The site on the putative myelin P2 protein of Stichopus japonicus posed a mixed chemical problem: a binder had to satisfy exposed backbone groups along a strand while fitting against helices where charged and nonpolar side chains lay side by side. The structures and binding effects described here, however plausible, were computed and not measured.

Target sequence: MAVNQYVGSWTHEKSEGLDEFLKAMGVGSIKRKMATTVNPSFRVELDGNKIVIHQKLLMKAKRTVFEFDVERTDQNPLDGKDVQVTETMDGEHWNTKCSNGVTMARSIVDGKLIVKQTFEGVTFQRTFVKAK

Starting nanobody sequence: QVQLVESGGGLVQAGGSLRLSCAASGFTLSDAAAHWYRQAPGKEREWVAAILISEGFTHYADSVKGRFTISRDNAKNTVYLQMNSLKPEDTAVYYCNVNRILGGGSYYSYWGQGTQVTVSS

Structure prediction before any mutation:
Amino acid sequence: MAVNQYVGSWTHEKSEGLDEFLKAMGVGSIKRKMATTVNPSFRVELDGNKIVIHQKLLMKAKRTVFEFDVERTDQNPLDGKDVQVTETMDGEHWNTKCSNGVTMARSIVDGKLIVKQTFEGVTFQRTFVKAK
Amino acid sequence: QVQLVESGGGLVQAGGSLRLSCAASGFTLSDAAAHWYRQAPGKEREWVAAILISEGFTHYADSVKGRFTISRDNAKNTVYLQMNSLKPEDTAVYYCNVNRILGGGSYYSYWGQGTQVTVSS
């Protein structure tokens, strides 16, 4: 199964283009500078046909459970408002579509997890390495 | 080229104190964000504290506020974690992490090898 390559724990290695992405999202300069302190990590597990993601950012942990191709309600981390999210697996690529116009594309390249986030044509990228 | 080396860990009784050091080489910390993380046995790594070195802004996890202090000494290219009023729950391997800021919101994340802190009751 294509999702199996994403299973495991992932540690942030680098980010590229974050300032331009956050500017497009309407984030002010102080918060954009503070965003360079962020080292997201996450763990992906399978539970039958469900996917479990344990995310960590600085002070907060979040657990998300979903099925591919099943829309769910989640919260926008910037304002706390509801957003509808659908996860799809297109070949080896794990894509996310959000009702607020954010999209994500995940892929494995040379054993590293590449995550691209796009809003209004502006994309930033994070690279993660597998943790032990 | 870039290395982070933690030191100062050890065994301490509950209520005691330790000071951890993270010495950076291969770059200058002045335009970096530094963090301490910890990982207890059987648990996932968790964030403890951060300092944005250029501004001196600090942030702490709720579990350590008032007990731990992150600081830096730019002349020594070193970040510190002063840990006071230690509890058995603070037992973990402590990792130094530094985000080397490259401009335009681009940054690279570097990690040390960790130093063990054990707090006995």
């Amino acid at each position: 199964m294509a999702v199996n390559q994403y299973v495991g724990s992932w540690t942030h290695e680098k980010s590229e283009g974050l300032d331009e992405f956050l500017k497009a999202m309407g984030v002010g300069s102080i918060k954009r500078k503070m965003a360079t302190t962020v080292n997201p990590s996450f763990r992906v597990e399978l539970d039958g046909n469900k996917i479990v993601i344990h995310q960590k950012l600085l002070m907060k942990a979040k657990r998300t459970v979903f099925e591919f191709d099943v829309e769910r309600t989640d919260q926008n981390p910037l304002d706390g408002k509801d957003v509808q999210v659908t996860e799809t697996m297109d070949g080896e690529h794990w894509n996310t579509k959000c009702s607020n116009g954010v999209t994500m594309a995940r892929s494995i390249v040379d054993g590293k997890l590449i995550v691209k986030q796009t809003f209004e044509g502006v994309t930033f990228q994070r690279t993660f390495v597998k943790a032990k | 080229q870039v290395q982070l080396v933690e030191s100062g860990g050890g065994l301490v009784q509950a209520g005691g104190s330790l000071r951890l050091s993270c010495a950076a080489s291969g770059f200058t910390l002045s335009d970096a964000a530094a963090h301490w993380y910890r990982q207890a046995p059987g648990k996932e790594r968790e964030w403890v504290a951060a300092i944005l070195i250029s501004e001196g802004f600090t942030h702490y996890a709720d579990s350590v506020k008032g007990r731990f202090t992150i600081s830096r000494d730019n002349a020594k290219n070193t970040v510190y974690l002063q840990m006071n009023s230690l509890k058995p729950e603070d037992t973990a391997v402590y990792y130094c992490n530094v985000n080397r800021i490259l401009g335009g919101g681009s940054y690279y994340s570097y990690w040390g090898q960790g130093t063990q802190v054990t707090v006995s009751s």

Numbering ran sequentially along each chain, with no antibody scheme. Initially, the nanobody's CDR3 paired with the backbone of target Glu13 and Ser15, CDR1 rested on target Thr37, and CDR2 met target Lys33. Each design was made from the parent, meaning the best sequence up to that point.

Leu52Ser in CDR2 and Tyr108Glu in CDR3 were together predicted to be deleterious. Ser52 gave up the leucine's packing against target Lys33, while Glu108 stayed against target Lys14 and added a salt bridge to it. An exposed ion pair may have been poor compensation for lost nonpolar surface.

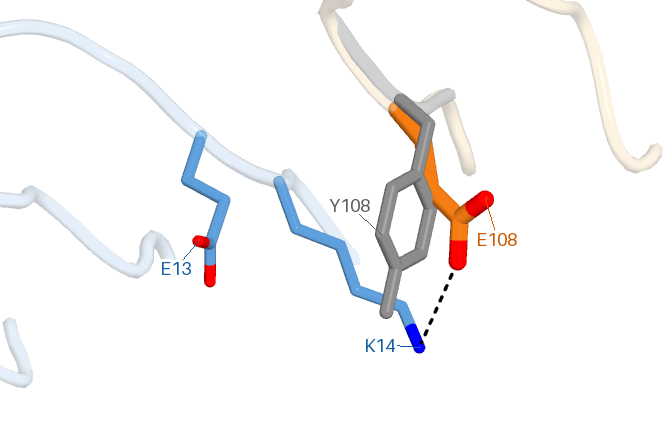
Tyr108Glu beside target Glu13 and Lys14, with the old side chain gray, the new one orange and target residues blue. In every panel, a dashed line is a polar contact in that particular model; the text goes by what most predictions agree on, which may be fewer bonds.

With Gly104His and Gly105Ile in CDR3, predicted affinity fell sharply. Both glycines had skimmed target Gly17, Leu18 and Asp19. The variant could not be placed reliably, so no new contacts were available to explain the loss.

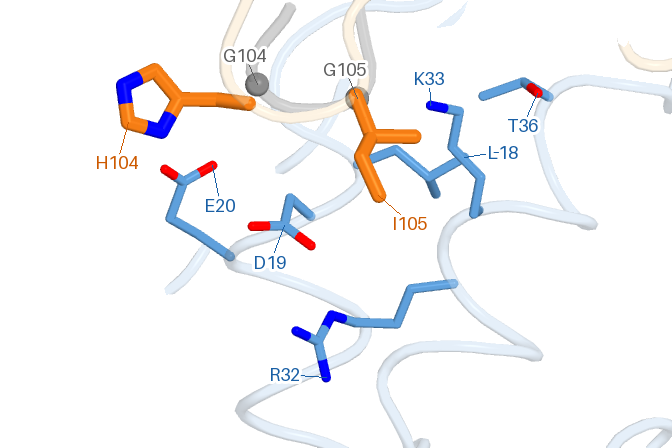
Gly104His and Gly105Ile near target Leu18, Asp19, Glu20, Arg32, Lys33 and Thr36.

Glu55Tyr in CDR2 was paired with Tyr107Phe in CDR3, and the modelled interface deteriorated. Tyr55 still lay against target Lys33 but could not keep the salt bridge. Phe107 retained the ring's packing on target His12, Ser15 and Thr36, yet without a hydroxyl it lost hydrogen bonds to Arg126 and the backbone of Ala35 and Val38. Either polar loss could have been responsible.

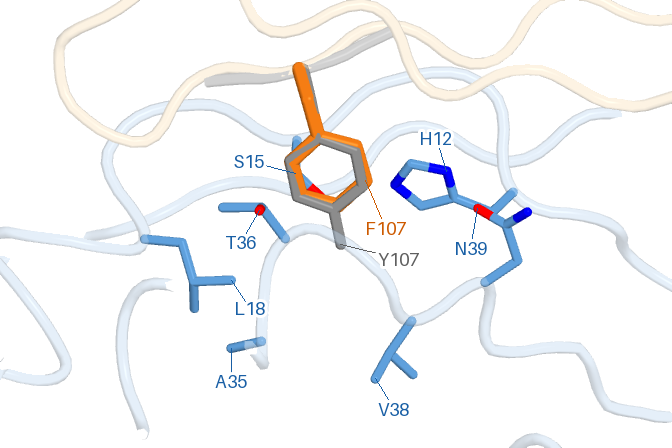
Tyr107Phe among target His12, Ser15, Ala35, Thr36 and Val38.

His59Trp in CDR2 with Gly104Ser was predicted to be neutral, and the parent was retained. The histidine had only grazed target Met34, whereas the larger indole settled against Met34 and Thr37. Ser104, like glycine, stayed loosely near target Asp19. The added packing brought no evident net gain.

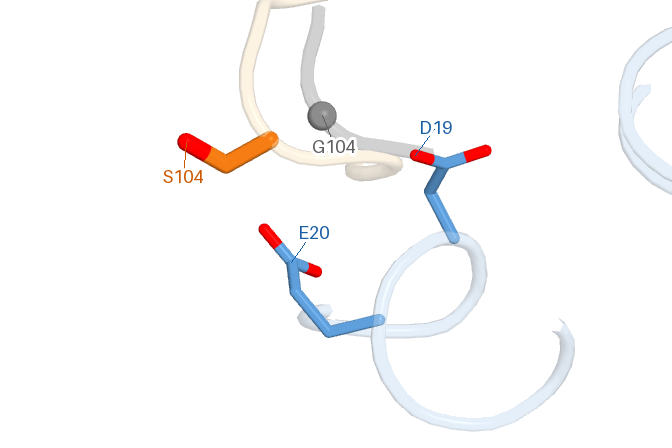
Gly104Ser beside target Asp19 and Glu20.

The CDR3 substitutions Gly105Arg and Tyr108Trp were predicted to be strongly deleterious. They replaced a glycine near target Asp19 and a tyrosine resting on target Lys14. No dependable binding geometry emerged, leaving the cause unresolved.

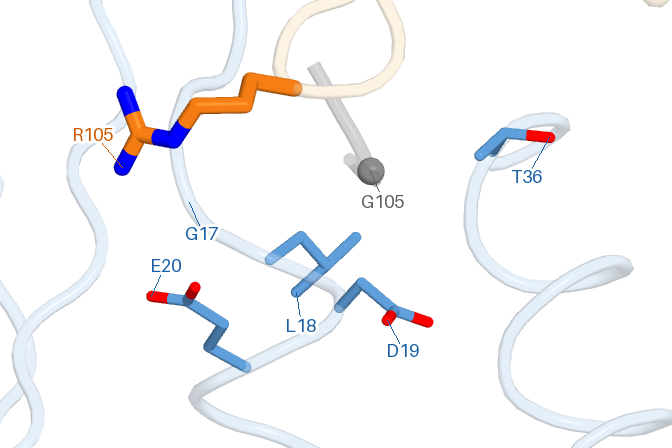
Gly105Arg laid onto the parent's pose, near target Gly17, Leu18, Asp19, Glu20 and Thr36.

When Ser106Arg accompanied Tyr107Phe in CDR3, predicted affinity fell steeply. In the parent, Ser106 had hydrogen-bonded to the backbone of target Gly17, and Tyr107 had reached target Arg126. Removing neighbouring hydroxyls may have loosened the loop, although the variant's placement was too uncertain to confirm this.

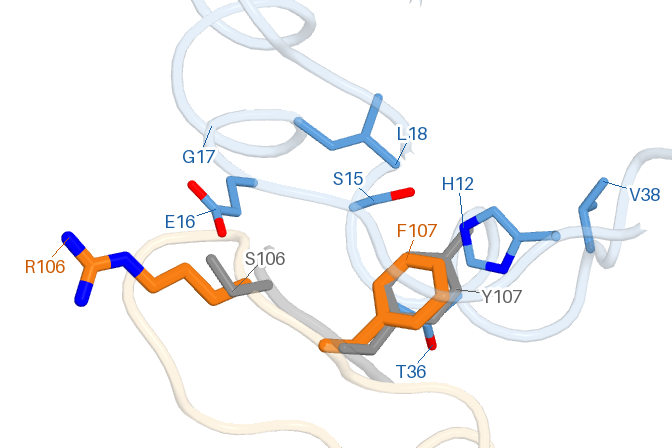
Ser106Arg and Tyr107Phe near target His12, Ser15, Glu16, Gly17 and Thr36.

Arg100Ala and Tyr108Arg, both in CDR3, made the modelled interface deteriorate. Neither residue at position 100 held a lasting contact. Arg108 traded the tyrosine's packing on target Lys14 for packing and a salt bridge with Glu13, but brought its positive charge close to that lysine, possibly offsetting the gain. Binder Tyr107 also lost its bond to the backbone of target Ala35.

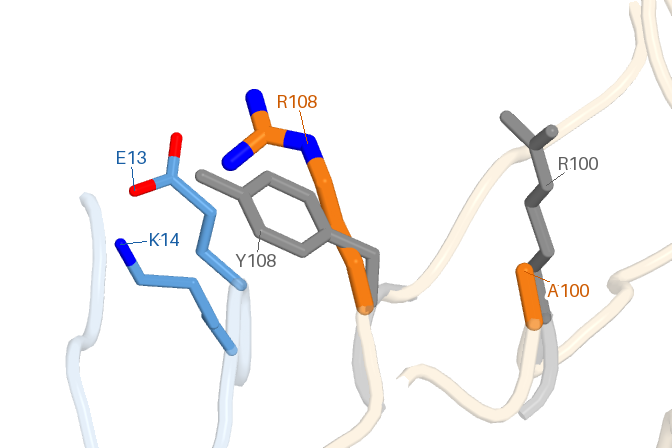
Arg100Ala and Tyr108Arg, shown with target Glu13 and Lys14.

With Gly104Asn and Ser109Thr in CDR3, predicted affinity rose, and this design replaced the starting sequence as parent. Asn104 turned a glancing approach into a backbone-to-backbone hydrogen bond with target Asp19. Thr109 kept the serine's bonds to target Glu13 and Asn39 and added one to His12, though packing on Glu13 lapsed. Threonine's preference for extended backbone may have suited this strand pairing. Together the substitutions apparently outweighed the loss of binder Tyr107's bond to target Ala35.

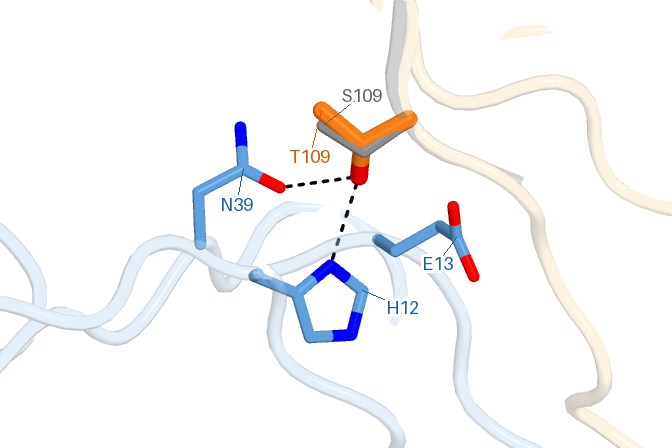
Ser109Thr beside target His12, Glu13 and Asn39.

His59Tyr and Gly105Tyr came next; the modelled interface improved, and both were carried forward. Tyr59 leaned on target Met34, where the parent's histidine had made no stable contact. Tyr105 spread across target Asp19, Arg32, Lys33 and Thr36, a surface that glycine had at most brushed. An aromatic ring can cover the aliphatic stems of charged residues, which plausibly helped. Binder Asn104 also gained contacts with target Gly17 and Glu20, and binder Ser106 with target Glu16.

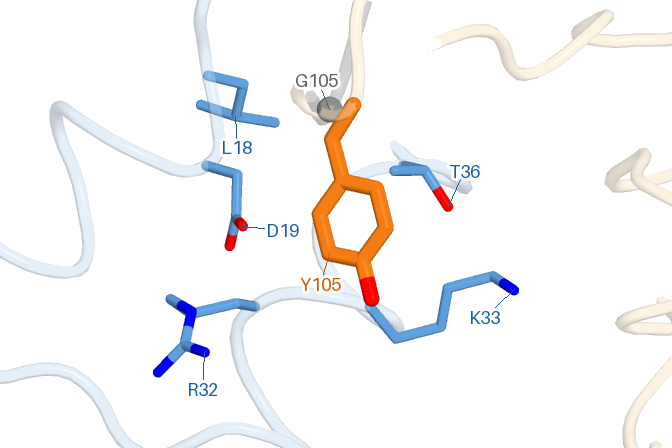
Gly105Tyr among target Leu18, Asp19, Arg32, Lys33 and Thr36.

In CDR1, Asp31Gln with Ala33Gln was predicted to be highly deleterious. Position 31 remained off the interface. Ala33 had simply rested on target Thr37, while Gln33 packed and hydrogen-bonded with both Thr36 and Thr37. However, binder Leu52 lost its packing on target Lys33, as did binder Ser106 on target Glu16, suggesting that the longer side chain disturbed the surrounding fit.

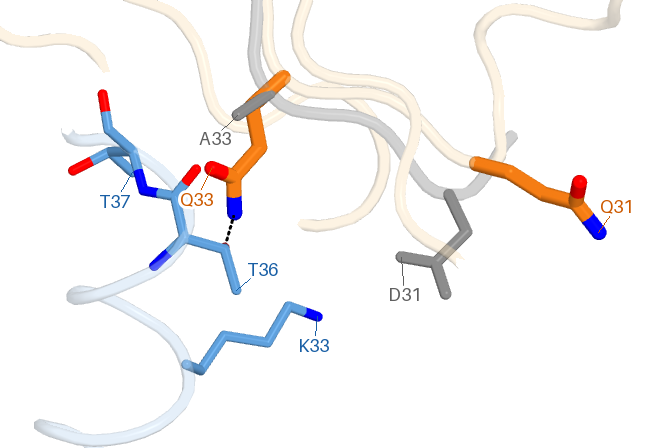
Asp31Gln and Ala33Gln, shown with target Lys33, Thr36 and Thr37.

After Asn99Lys and Tyr105Asn in CDR3, predicted affinity fell far below the parent's, and no trustworthy complex was obtained. Asn99 had hydrogen-bonded to target Asn39 and the Thr36 backbone. Lysine probably could not reproduce that amide geometry, nor asparagine the broad coverage of Tyr105.

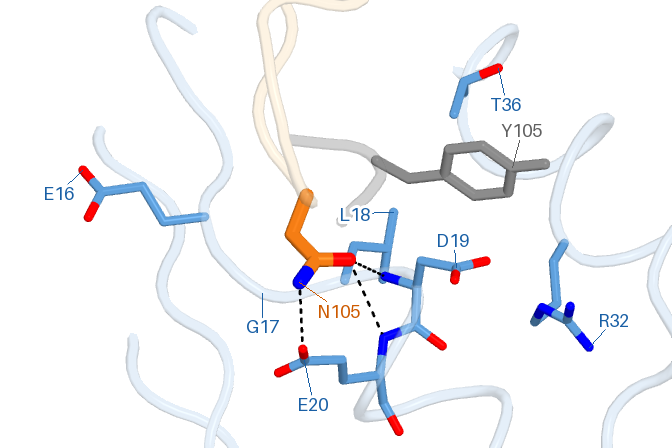
Tyr105Asn near target Leu18, Asp19, Glu20, Arg32 and Thr36.

Asp31Gly and Tyr105Phe caused the modelled interface to deteriorate markedly. Gly31 just reached target Lys33, Phe105 covered the same residues as tyrosine, and binder Leu52 added packing on target Met34. These contacts did not explain the loss; the missing hydroxyl and a more flexible CDR1 were both possible causes.

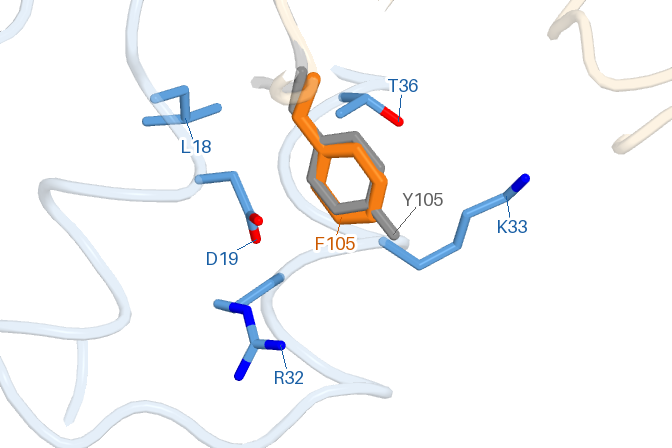
Tyr105Phe among target Leu18, Asp19, Arg32, Lys33 and Thr36.

Asp31Asn in CDR1 with Gly103Lys in CDR3 was predicted to be beneficial, and the design became the parent. Neither position engaged the target steadily, before or after. Framework Glu44 of the binder regained a salt bridge to target Arg43 seen in the starting complex. Altered net charge or loop conformation might have contributed, but local contacts offered no explanation.

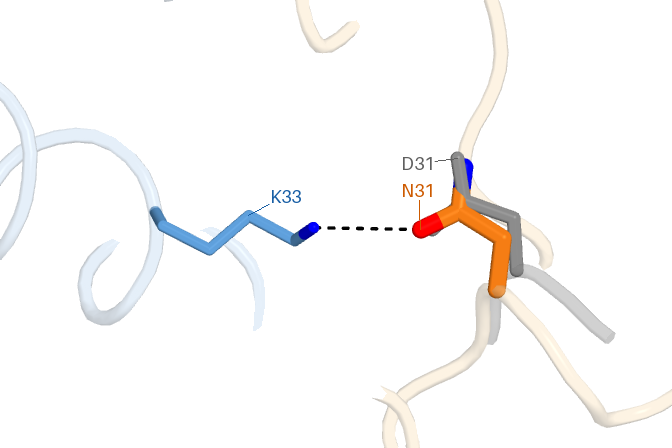
Asp31Asn, shown with target Lys33.

When Asn104Val was combined with Tyr107Phe, predicted affinity fell substantially. Asn104 had lain against target Gly17 and Glu20 and bonded to the backbone from Leu18 through Glu20; valine made only faint contact there. Phe107 lost the bonds to target Val38 and Arg126, and binder Ser106 released target Gly17. A new hydrogen bond from binder Tyr108 to target Lys14 apparently could not replace this polar network.

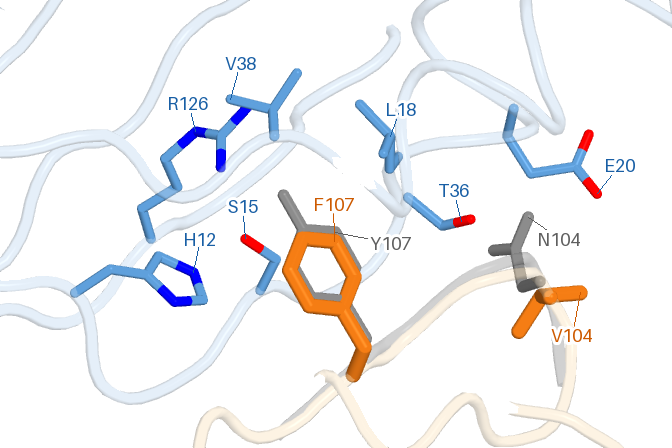
Asn104Val and Tyr107Phe near target His12, Ser15, Leu18, Glu20, Val38 and Arg126.

Asn99Ile with Tyr105Gly was predicted to be severely deleterious. The pair removed the amide that bonded to target Thr36 and Asn39, along with the ring covering target Arg32 and Lys33. Both losses may have mattered, but the variant had no reliable pose to inspect.

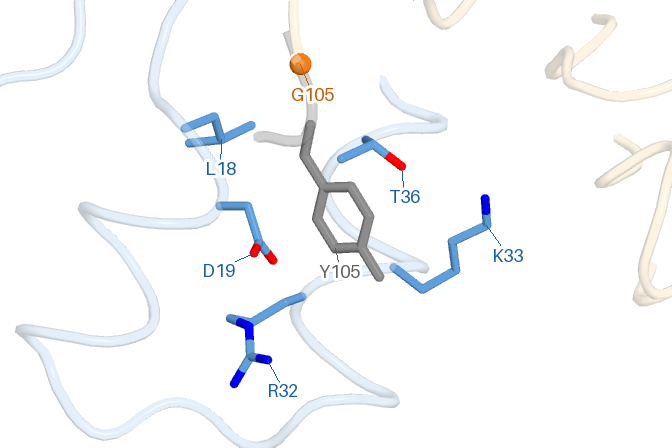
Tyr105Gly near target Leu18, Asp19, Arg32, Lys33 and Thr36.

The best design overall carried Asp31Asn, His59Tyr, Gly103Lys, Gly104Asn, Gly105Tyr and Ser109Thr. Its interface was modelled with confidence, and its predicted affinity stood far above that of the start.

Final sequence: QVQLVESGGGLVQAGGSLRLSCAASGFTLSNAAAHWYRQAPGKEREWVAAILISEGFTYYADSVKGRFTISRDNAKNTVYLQMNSLKPEDTAVYYCNVNRILKNYSYYTYWGQGTQVTVSS

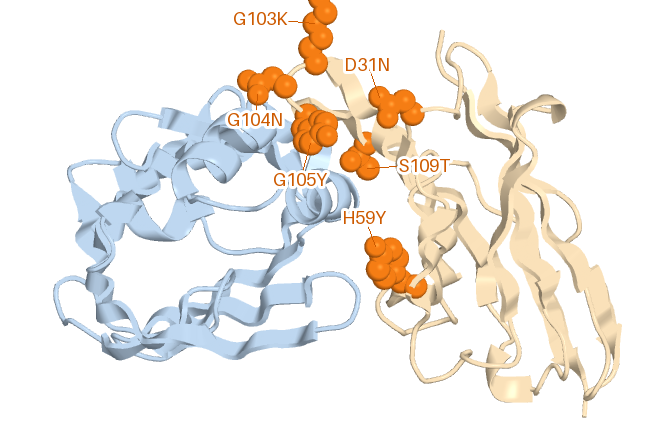
The whole final complex, with the target pale blue, the binder pale orange and side chains that differ from the start as orange spheres.

The predictions favored a binder whose CDR3 satisfied the target's backbone and nearby polar groups, using compact polar residues at Asn97, Asn99, Asn104, Ser106 and Thr109. They also favored tyrosine at 105 over the helical surface, at 107 with its hydroxyl reaching target Arg126, and at 108 against target Lys14. Around this core, the binder's small Ala33 and its His35 met target Thr37, while its Leu52, Glu55, Phe57 and Tyr59 covered target Lys33 and Met34. In the framework, acidic Glu44 paired with target Arg43 and Lys56, and aromatic Trp47 lay on target Leu58 and Met59.

The predictions disfavored designs that removed the hydroxyl at binder position 105 or 107, replaced Asn99, lengthened Ala33 or put a charge at 108, even when new contacts appeared. Because substitutions were always made in pairs, these preferences for individual positions remained inferences.